The target was the bacterial ferric uptake regulation protein.

Target sequence: MQRNTRQRAAICAALDAAGRPLSPAEVLAVAREQVPGLGQATVYRALKSLAEEQAIDTVALPGEAPRYEARRPQHHHHFKCTRCLRVFDVSGCPGGLAALTPPGFALEGHELVLYGRCDACTAAAA

Starting minibinder: SMTVDEVIKYAEENGLTAKQAELISKFTGKYEPVILLYDKDGKVVKYYDVNGDGDADELTEEEARIIFVPV

A model of the two together, with the target as the first chain:
């Protein structure tokens, strides 16, 4: 019981500190700093459970296994670095999405994923 | 969640062969510890993910396929 509380806390802390979506592998690596020997199944199950409870958000990128992030109230989008494969949060939306909507259609939402090189990978290629 | 010793005892009591091994993890890309239980025909019937504190978590078939490259 106390072990599960420590494990869950380490997982949530990893997501809170990251400030971006993490894969289960990334969560495991960070959470093991606080709970050495933390199991892969434990992390996988905890992430699914926390997402089902709506305590964290699932980030579904096309064609990829899910990543997870701490819940945020603000609408935001994601940037995937094609070099290091990390995913980052992007604030804001482009203007003009209503203009892309066919006449007579009502726009009710959108999803955006940007692809490119993050700042670290851009600097390394210089 | 059982200890590694409890998994081994369970296997003995049920006519299964326990093997402590390492399999490539799809999460880490590295060999990670696992316990495999084999039936009398030599078929793997259970996987356990071994924690660093000596506990083992029985995996469902789906979880085993998601976490490990199968035997």
């Amino acid at each position: 019981m106390q072990r599960n509380t420590r494990q869950r806390a380490a997982i949530c802390a990893a997501l809170d500190a990251a400030g971006r979506p993490l894969s289960p592998a990334e969560v495991l690596a960070v959470a093991r700093e606080q709970v050495p020997g933390l199991g892969q199944a434990t992390v996988y199950r905890a992430l699914k459970s926390l997402a089902e409870e709506q305590a964290i958000d699932t980030v579904a990128l096309p064609g990829e296994a899910p990543r997870y992030e701490a819940r945020r109230p603000q609408h935001h989008h994601h940037f995937k670095c094609t070099r290091c494969l990390r995913v980052f949060d992007v604030s804001g939306c482009p203007g003009g999405l209503a203009a892309l909507t066919p006449p007579g259609f009502a726009l009710e939402g959108h999803e955006l994923v940007l692809y490119g090189r993050c700042d670290a990978c851009t600097a390394a290629a210089a | 969640s059982m200890t590694v010793d409890e998994v081994i005892k369970y296997a003995e009591e049920n006519g299964l062969t326990a093997k402590q091994a390492e399999l490539i993890s799809k999460f880490t890309g590295k060999y990670e510890p696992v316990i495999l239980l084999y039936d009398k025909d030599g078929k793997v019937v259970k996987y356990y993910d071994v924690n660093g504190d000596g506990d083992a978590d029985e995996l469902t078939e789906e979880e085993a396929r998601i976490i490990f490259v199968p035997v």

All the structures and binding effects that follow were predicted by computation, and none was measured.

The first variant was E63→I, in the binder's second helix. The glutamate had rested against the target's Y44 and formed a salt bridge with its R45. For this change, the model expected binding to fall. No reliable bound structure emerged, but isoleucine cannot pair with an arginine's charge, so losing the salt bridge was a plausible cause. The starting design remained the current lead.

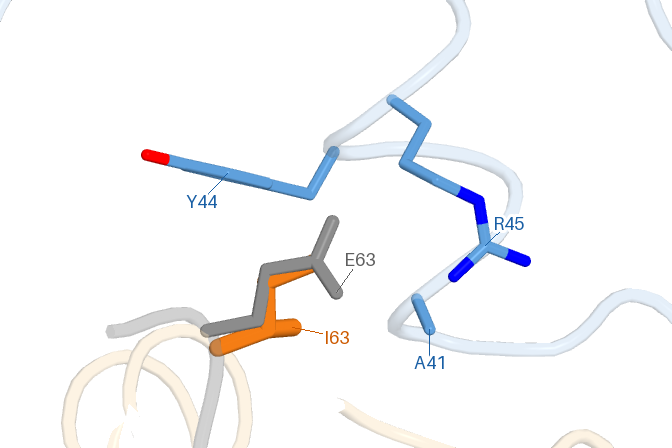
E63→I near target A41, Y44 and R45, with the old side chain gray, the new one orange and target residues blue. Here and below, any dashes link polar atoms that lie close in one sampled model; the discussion ignores those that don't recur across predictions.

Next came F27→Q, in a binder loop where the ring had touched the target's P24, Q40 and Y44. The prediction flagged a possible loss of affinity. The binder could not be placed with confidence, so we can only infer that a polar amide was a poor substitute for a hydrophobic ring.

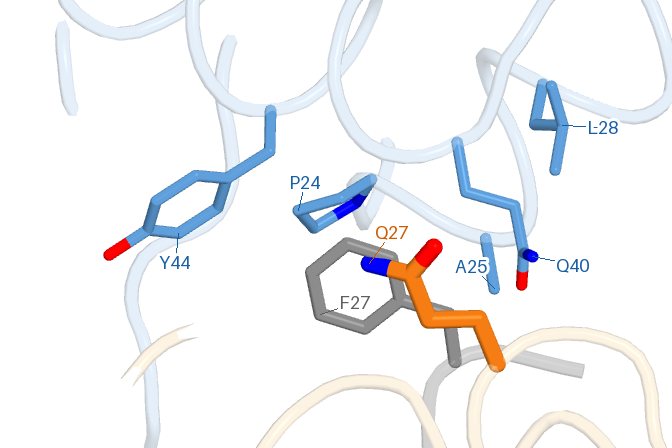
F27→Q beside target P24, A25, L28, Q40 and Y44.

Back in the second helix, I67→F replaced an isoleucine that lay against the target's Q40 and A41. In summary, predicted binding went upward. Phenylalanine kept those neighbors and also reached target Y44, probably filling the space better. Elsewhere, binder D49 settled against target Q40, and binder N51 gained hydrogen bonds to the target's G39 backbone and T42. This variant became the current lead.

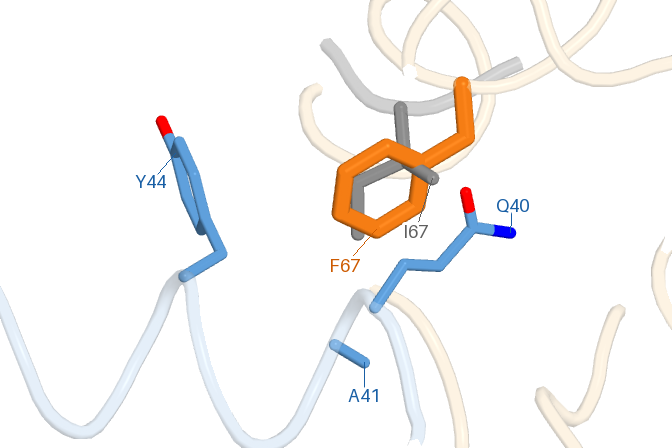
I67→F with target Q40, A41 and Y44.

On that background, F27→Y added a hydroxyl to the loop ring that met target P24, Q40 and Y44. Under this change, computed affinity hardly moved. Tyrosine kept P24 and Y44 but let go of Q40. Binder T28 picked up target L28, while binder D57 lost its hydrogen bond to target T42. Gains and losses may have cancelled, and the change was not kept.

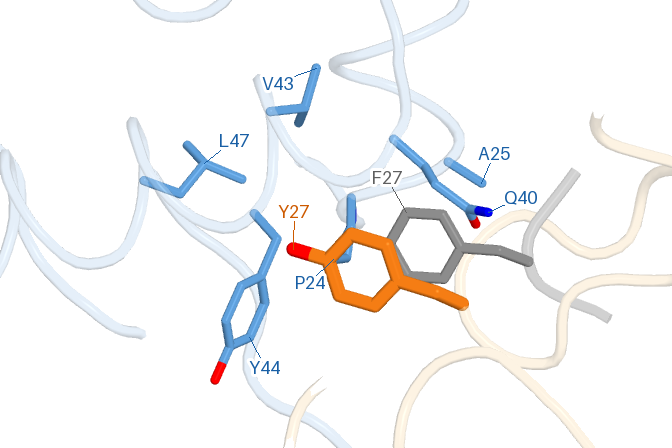
F27→Y among target P24, A25, Q40, V43, Y44 and L47.

In the binder's fourth strand, D57→Y replaced the aspartate that hydrogen-bonded to target T42. The thing to know here is that the predicted interaction stayed about the same. Tyrosine only grazed the target's R3, T42 and R45, suggesting that the hydrogen bond had contributed little. The current lead kept D57.

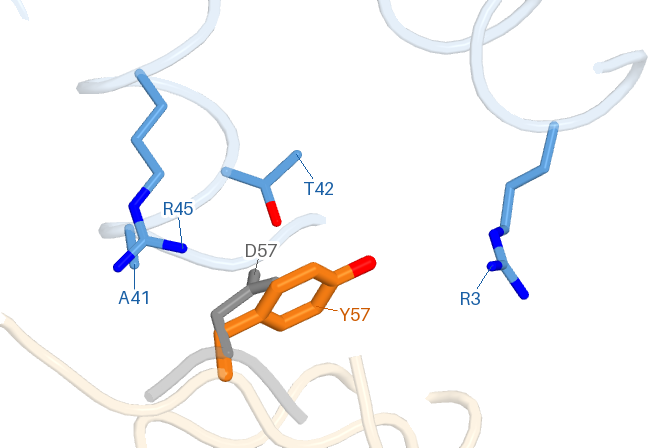
D57→Y near target R3, A41, T42 and R45.

F67→M put a flexible chain in place of the binder ring that sat against target Q40, A41 and Y44. For methionine, the model expected binding to drop. It reached the same residues, although binder F27 lost touch with target Q40. A flat, rigid ring presumably fitted this surface better, even with the same neighbors, and F67 stayed.

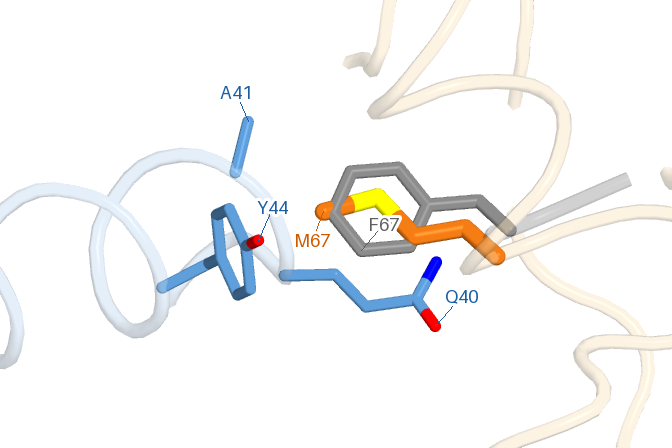
F67→M with target Q40, A41 and Y44.

F27→L exchanged the loop's ring, with its contacts to target P24, Q40 and Y44, for a smaller hydrophobic group. This was flagged as possibly neutral for predicted affinity. Of those partners, leucine retained only P24. Given the earlier glutamine result, hydrophobic character seemed to matter more here than the ring itself. The current lead was unchanged.

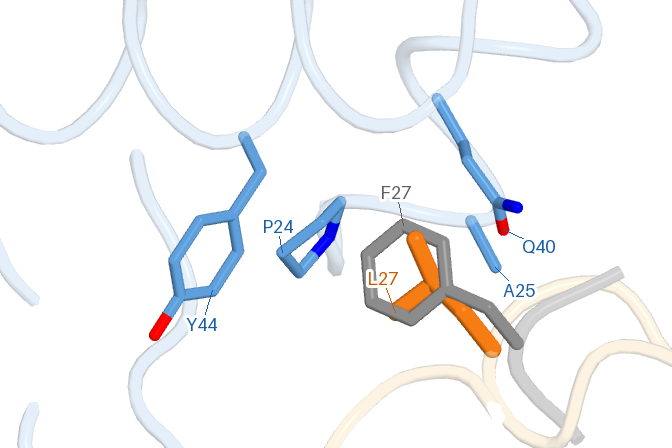
F27→L beside target P24, A25, Q40 and Y44.

F67→D introduced a short, charged side chain where the binder's ring had covered target Q40, A41 and Y44. The direction of predicted binding, in short, was steeply downward. There was no trustworthy complex to inspect. Most likely, aspartate both removed hydrophobic packing and brought a charge that was costly to bury.

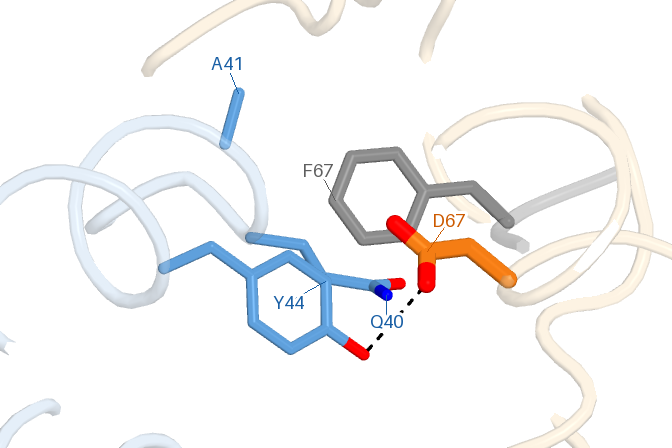
F67→D with target Q40, A41 and Y44.

In the binder's second strand, E32→D shortened a glutamate that formed a salt bridge with target R32 and leaned on target Q40. Under this change, modelled affinity moved downward. Aspartate still touched Q40 and now hydrogen-bonded to it, but the salt bridge was gone. Binder T28 gained contact with target A25, while binder F27 left target Q40, and binder D49 and N51 lost hydrogen bonds to the target backbone at Q40 and G39, respectively. The charge apparently needed glutamate's reach, and E32 was retained.

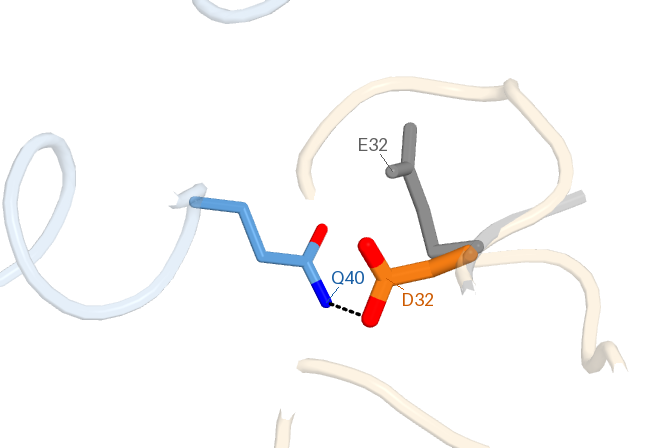
E32→D near target Q40, with the old binder laid onto the new pose.

D49→Y took us to the binder's third strand. This aspartate had nestled against target Q40 and A41, hydrogen-bonding to their backbone and to the Q40 side chain. The point to know is that tyrosine was predicted to weaken the interaction greatly. It lay against target G39 and Q40 and hydrogen-bonded to target R32, but the aspartate's hydrogen bonds vanished, as did those from binder N51 to target G39 and T42. A bulky ring probably could not replace a carboxylate as a partner for backbone NH groups.

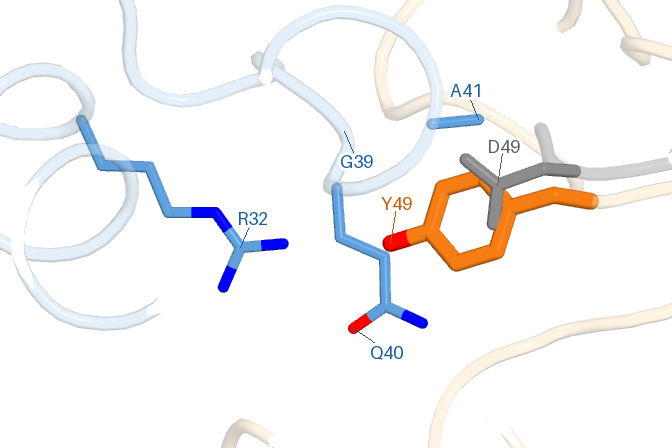
D49→Y among target R32, G39, Q40 and A41.

F67→Y added just a hydroxyl to the binder ring facing target Q40, A41 and Y44. For this change, the model expected binding to fall sharply. Tyrosine kept A41 and Y44 but lost Q40, and the binder's E63 and I66 both came away from target Y44. Perhaps the hydroxyl had no room and nudged the helix aside. The current lead kept its phenylalanine.

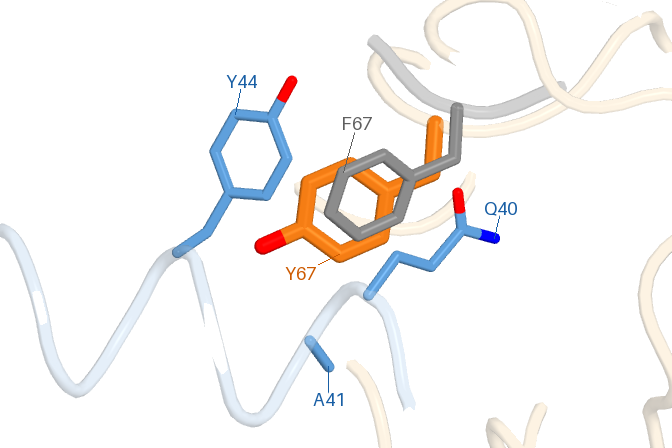
F67→Y with target Q40, A41 and Y44.

E61→R reversed a charge in the binder's second helix, at a residue with no lasting target contact. The prediction flagged this as possibly making no difference to affinity. Arginine found no steady partner either, which likely explained the result, and it was not carried forward.

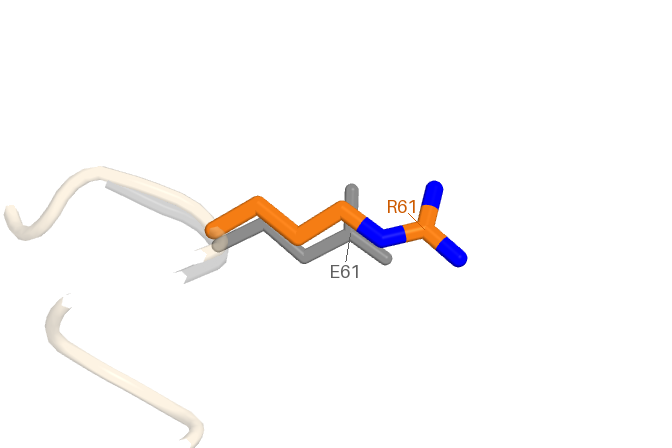
E61→R, with no target residue close enough to be drawn.

F27→I placed a branched hydrophobic residue in the loop, where the ring had met target P24, Q40 and Y44. To sum up, predicted binding showed no real shift. Isoleucine touched target A25 instead, and binder D49 no longer packed against target Q40. As with leucine, the site seemed tolerant of different hydrophobic shapes. The current lead stood.

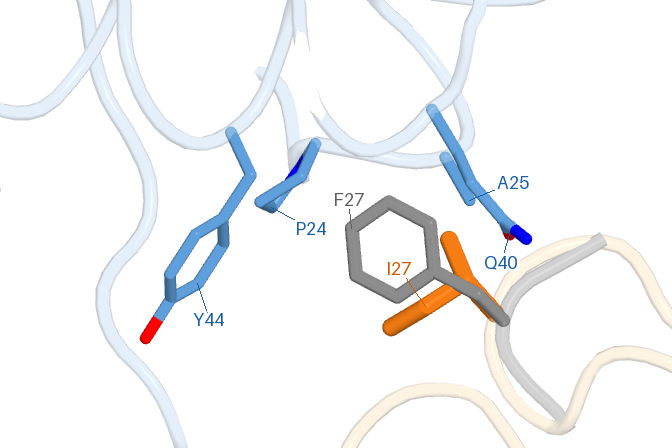
F27→I beside target P24, A25, Q40 and Y44.

D49→E lengthened the binder's acidic side chain that lay against target Q40 and A41 and hydrogen-bonded to their backbone and the Q40 side chain. Under this change, predicted affinity moved upward. Glutamate preserved those hydrogen bonds and now rested on target G39 and Q40, while binder F27 gained target A25. Binder N51 lost its hydrogen bonds to target G39 and T42, and binder D57 lost its own to T42. The contacts alone did not explain the gain, though extra length may have positioned the carboxylate better. E49 joined F67 in the current lead.

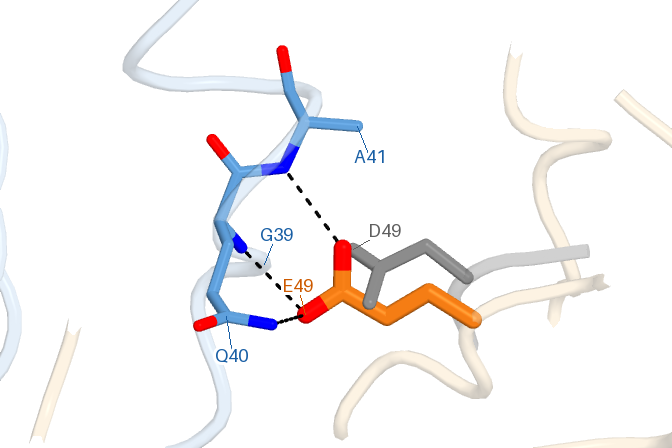
D49→E with target G39, Q40 and A41.

In the binder's first strand, S25→H replaced a small serine that hydrogen-bonded to target Q40. What matters about histidine is that it weakened the modelled interaction severely. The bound arrangement was too uncertain to read, but a ring may simply have been too large for the space around Q40. Serine stayed.

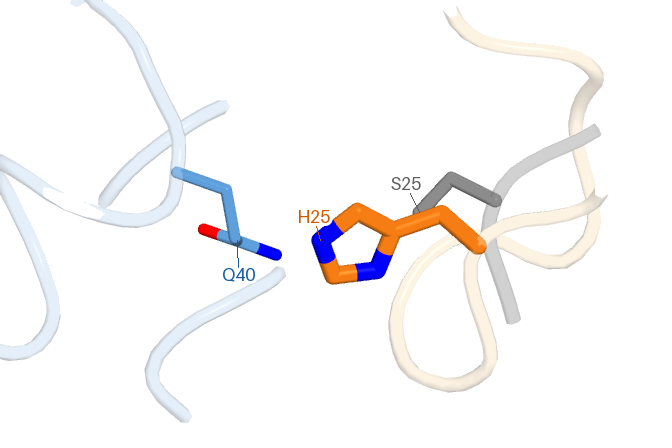
S25→H next to target Q40.

F27→Y was then tried with E49 in place, the loop's phenylalanine now touching target P24, A25, Q40 and Y44. For tyrosine in this setting, the model expected binding to rise. It kept P24, A25 and Q40 and traded Y44 for target L28. Remember that the same change had been about neutral when the binder carried D49. Those backgrounds differed only at position 49, so glutamate may have seated the loop where tyrosine could be useful. This variant became the current lead.

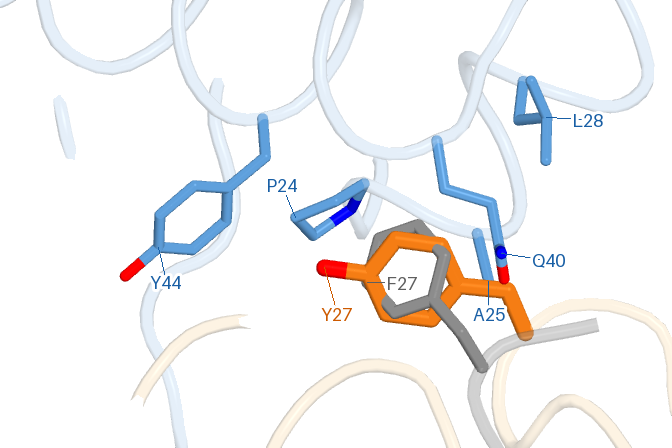
F27→Y among target P24, A25, L28, Q40 and Y44.

E49→R reversed the charge of the binder residue that rested on target G39 and Q40 and hydrogen-bonded to the Q40 side chain and the backbone of Q40 and A41. The prediction flagged a possible large loss of affinity. No dependable structure of the complex resulted. Arginine's side chain donates hydrogen bonds rather than accepting them, so it probably could not satisfy the backbone NH groups. It was not kept.

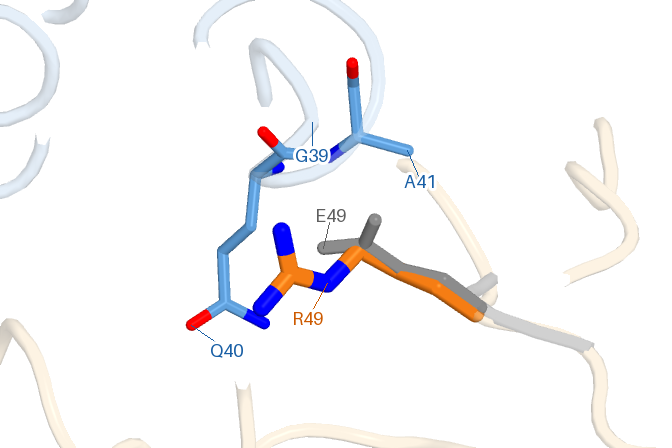
E49→R near target G39, Q40 and A41, with the variant laid onto the earlier design's pose.

The best design overall carried I67→F, D49→E and F27→Y, and it was predicted to bind far better than the starting minibinder.

Final sequence: SMTVDEVIKYAEENGLTAKQAELISKYTGKYEPVILLYDKDGKVVKYYEVNGDGDADELTEEEARIFFVPV

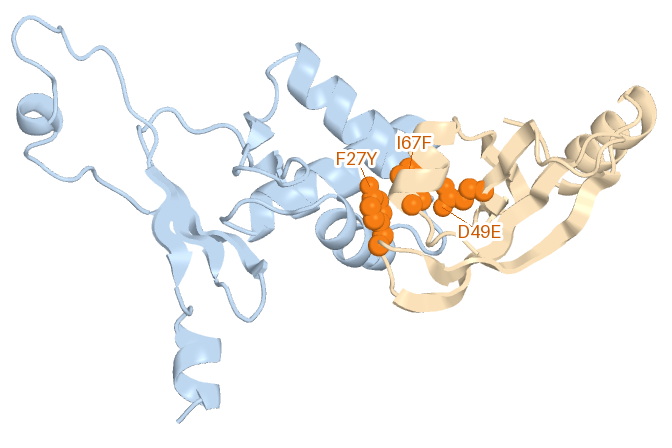
The whole final complex, with the target pale blue, the binder pale orange and the side chains that differ from the start as orange spheres.

So what did this target want from a binder? The predictions favored close packing and hydrogen bonding around its Q40, A41 and Y44. At binder position 49, they favored a carboxylate facing the target backbone, glutamate over aspartate, and strongly disfavored tyrosine and arginine. At position 67, they favored phenylalanine: isoleucine and methionine did less well, and tyrosine and aspartate far less well. Position 27 accepted several hydrophobic side chains but not glutamine, with tyrosine pulling ahead only alongside E49.

Around that center, the predictions favored keeping the binder's small S25 beside target Q40, and its long, acidic E32 and E63 opposite target R32 and R45. The changes tried at binder positions 57 and 61 mattered little. What they argued against was bulk at 25, a shorter reach at 32, loss of the negative charge at 49 or 63, and a polar group at 67.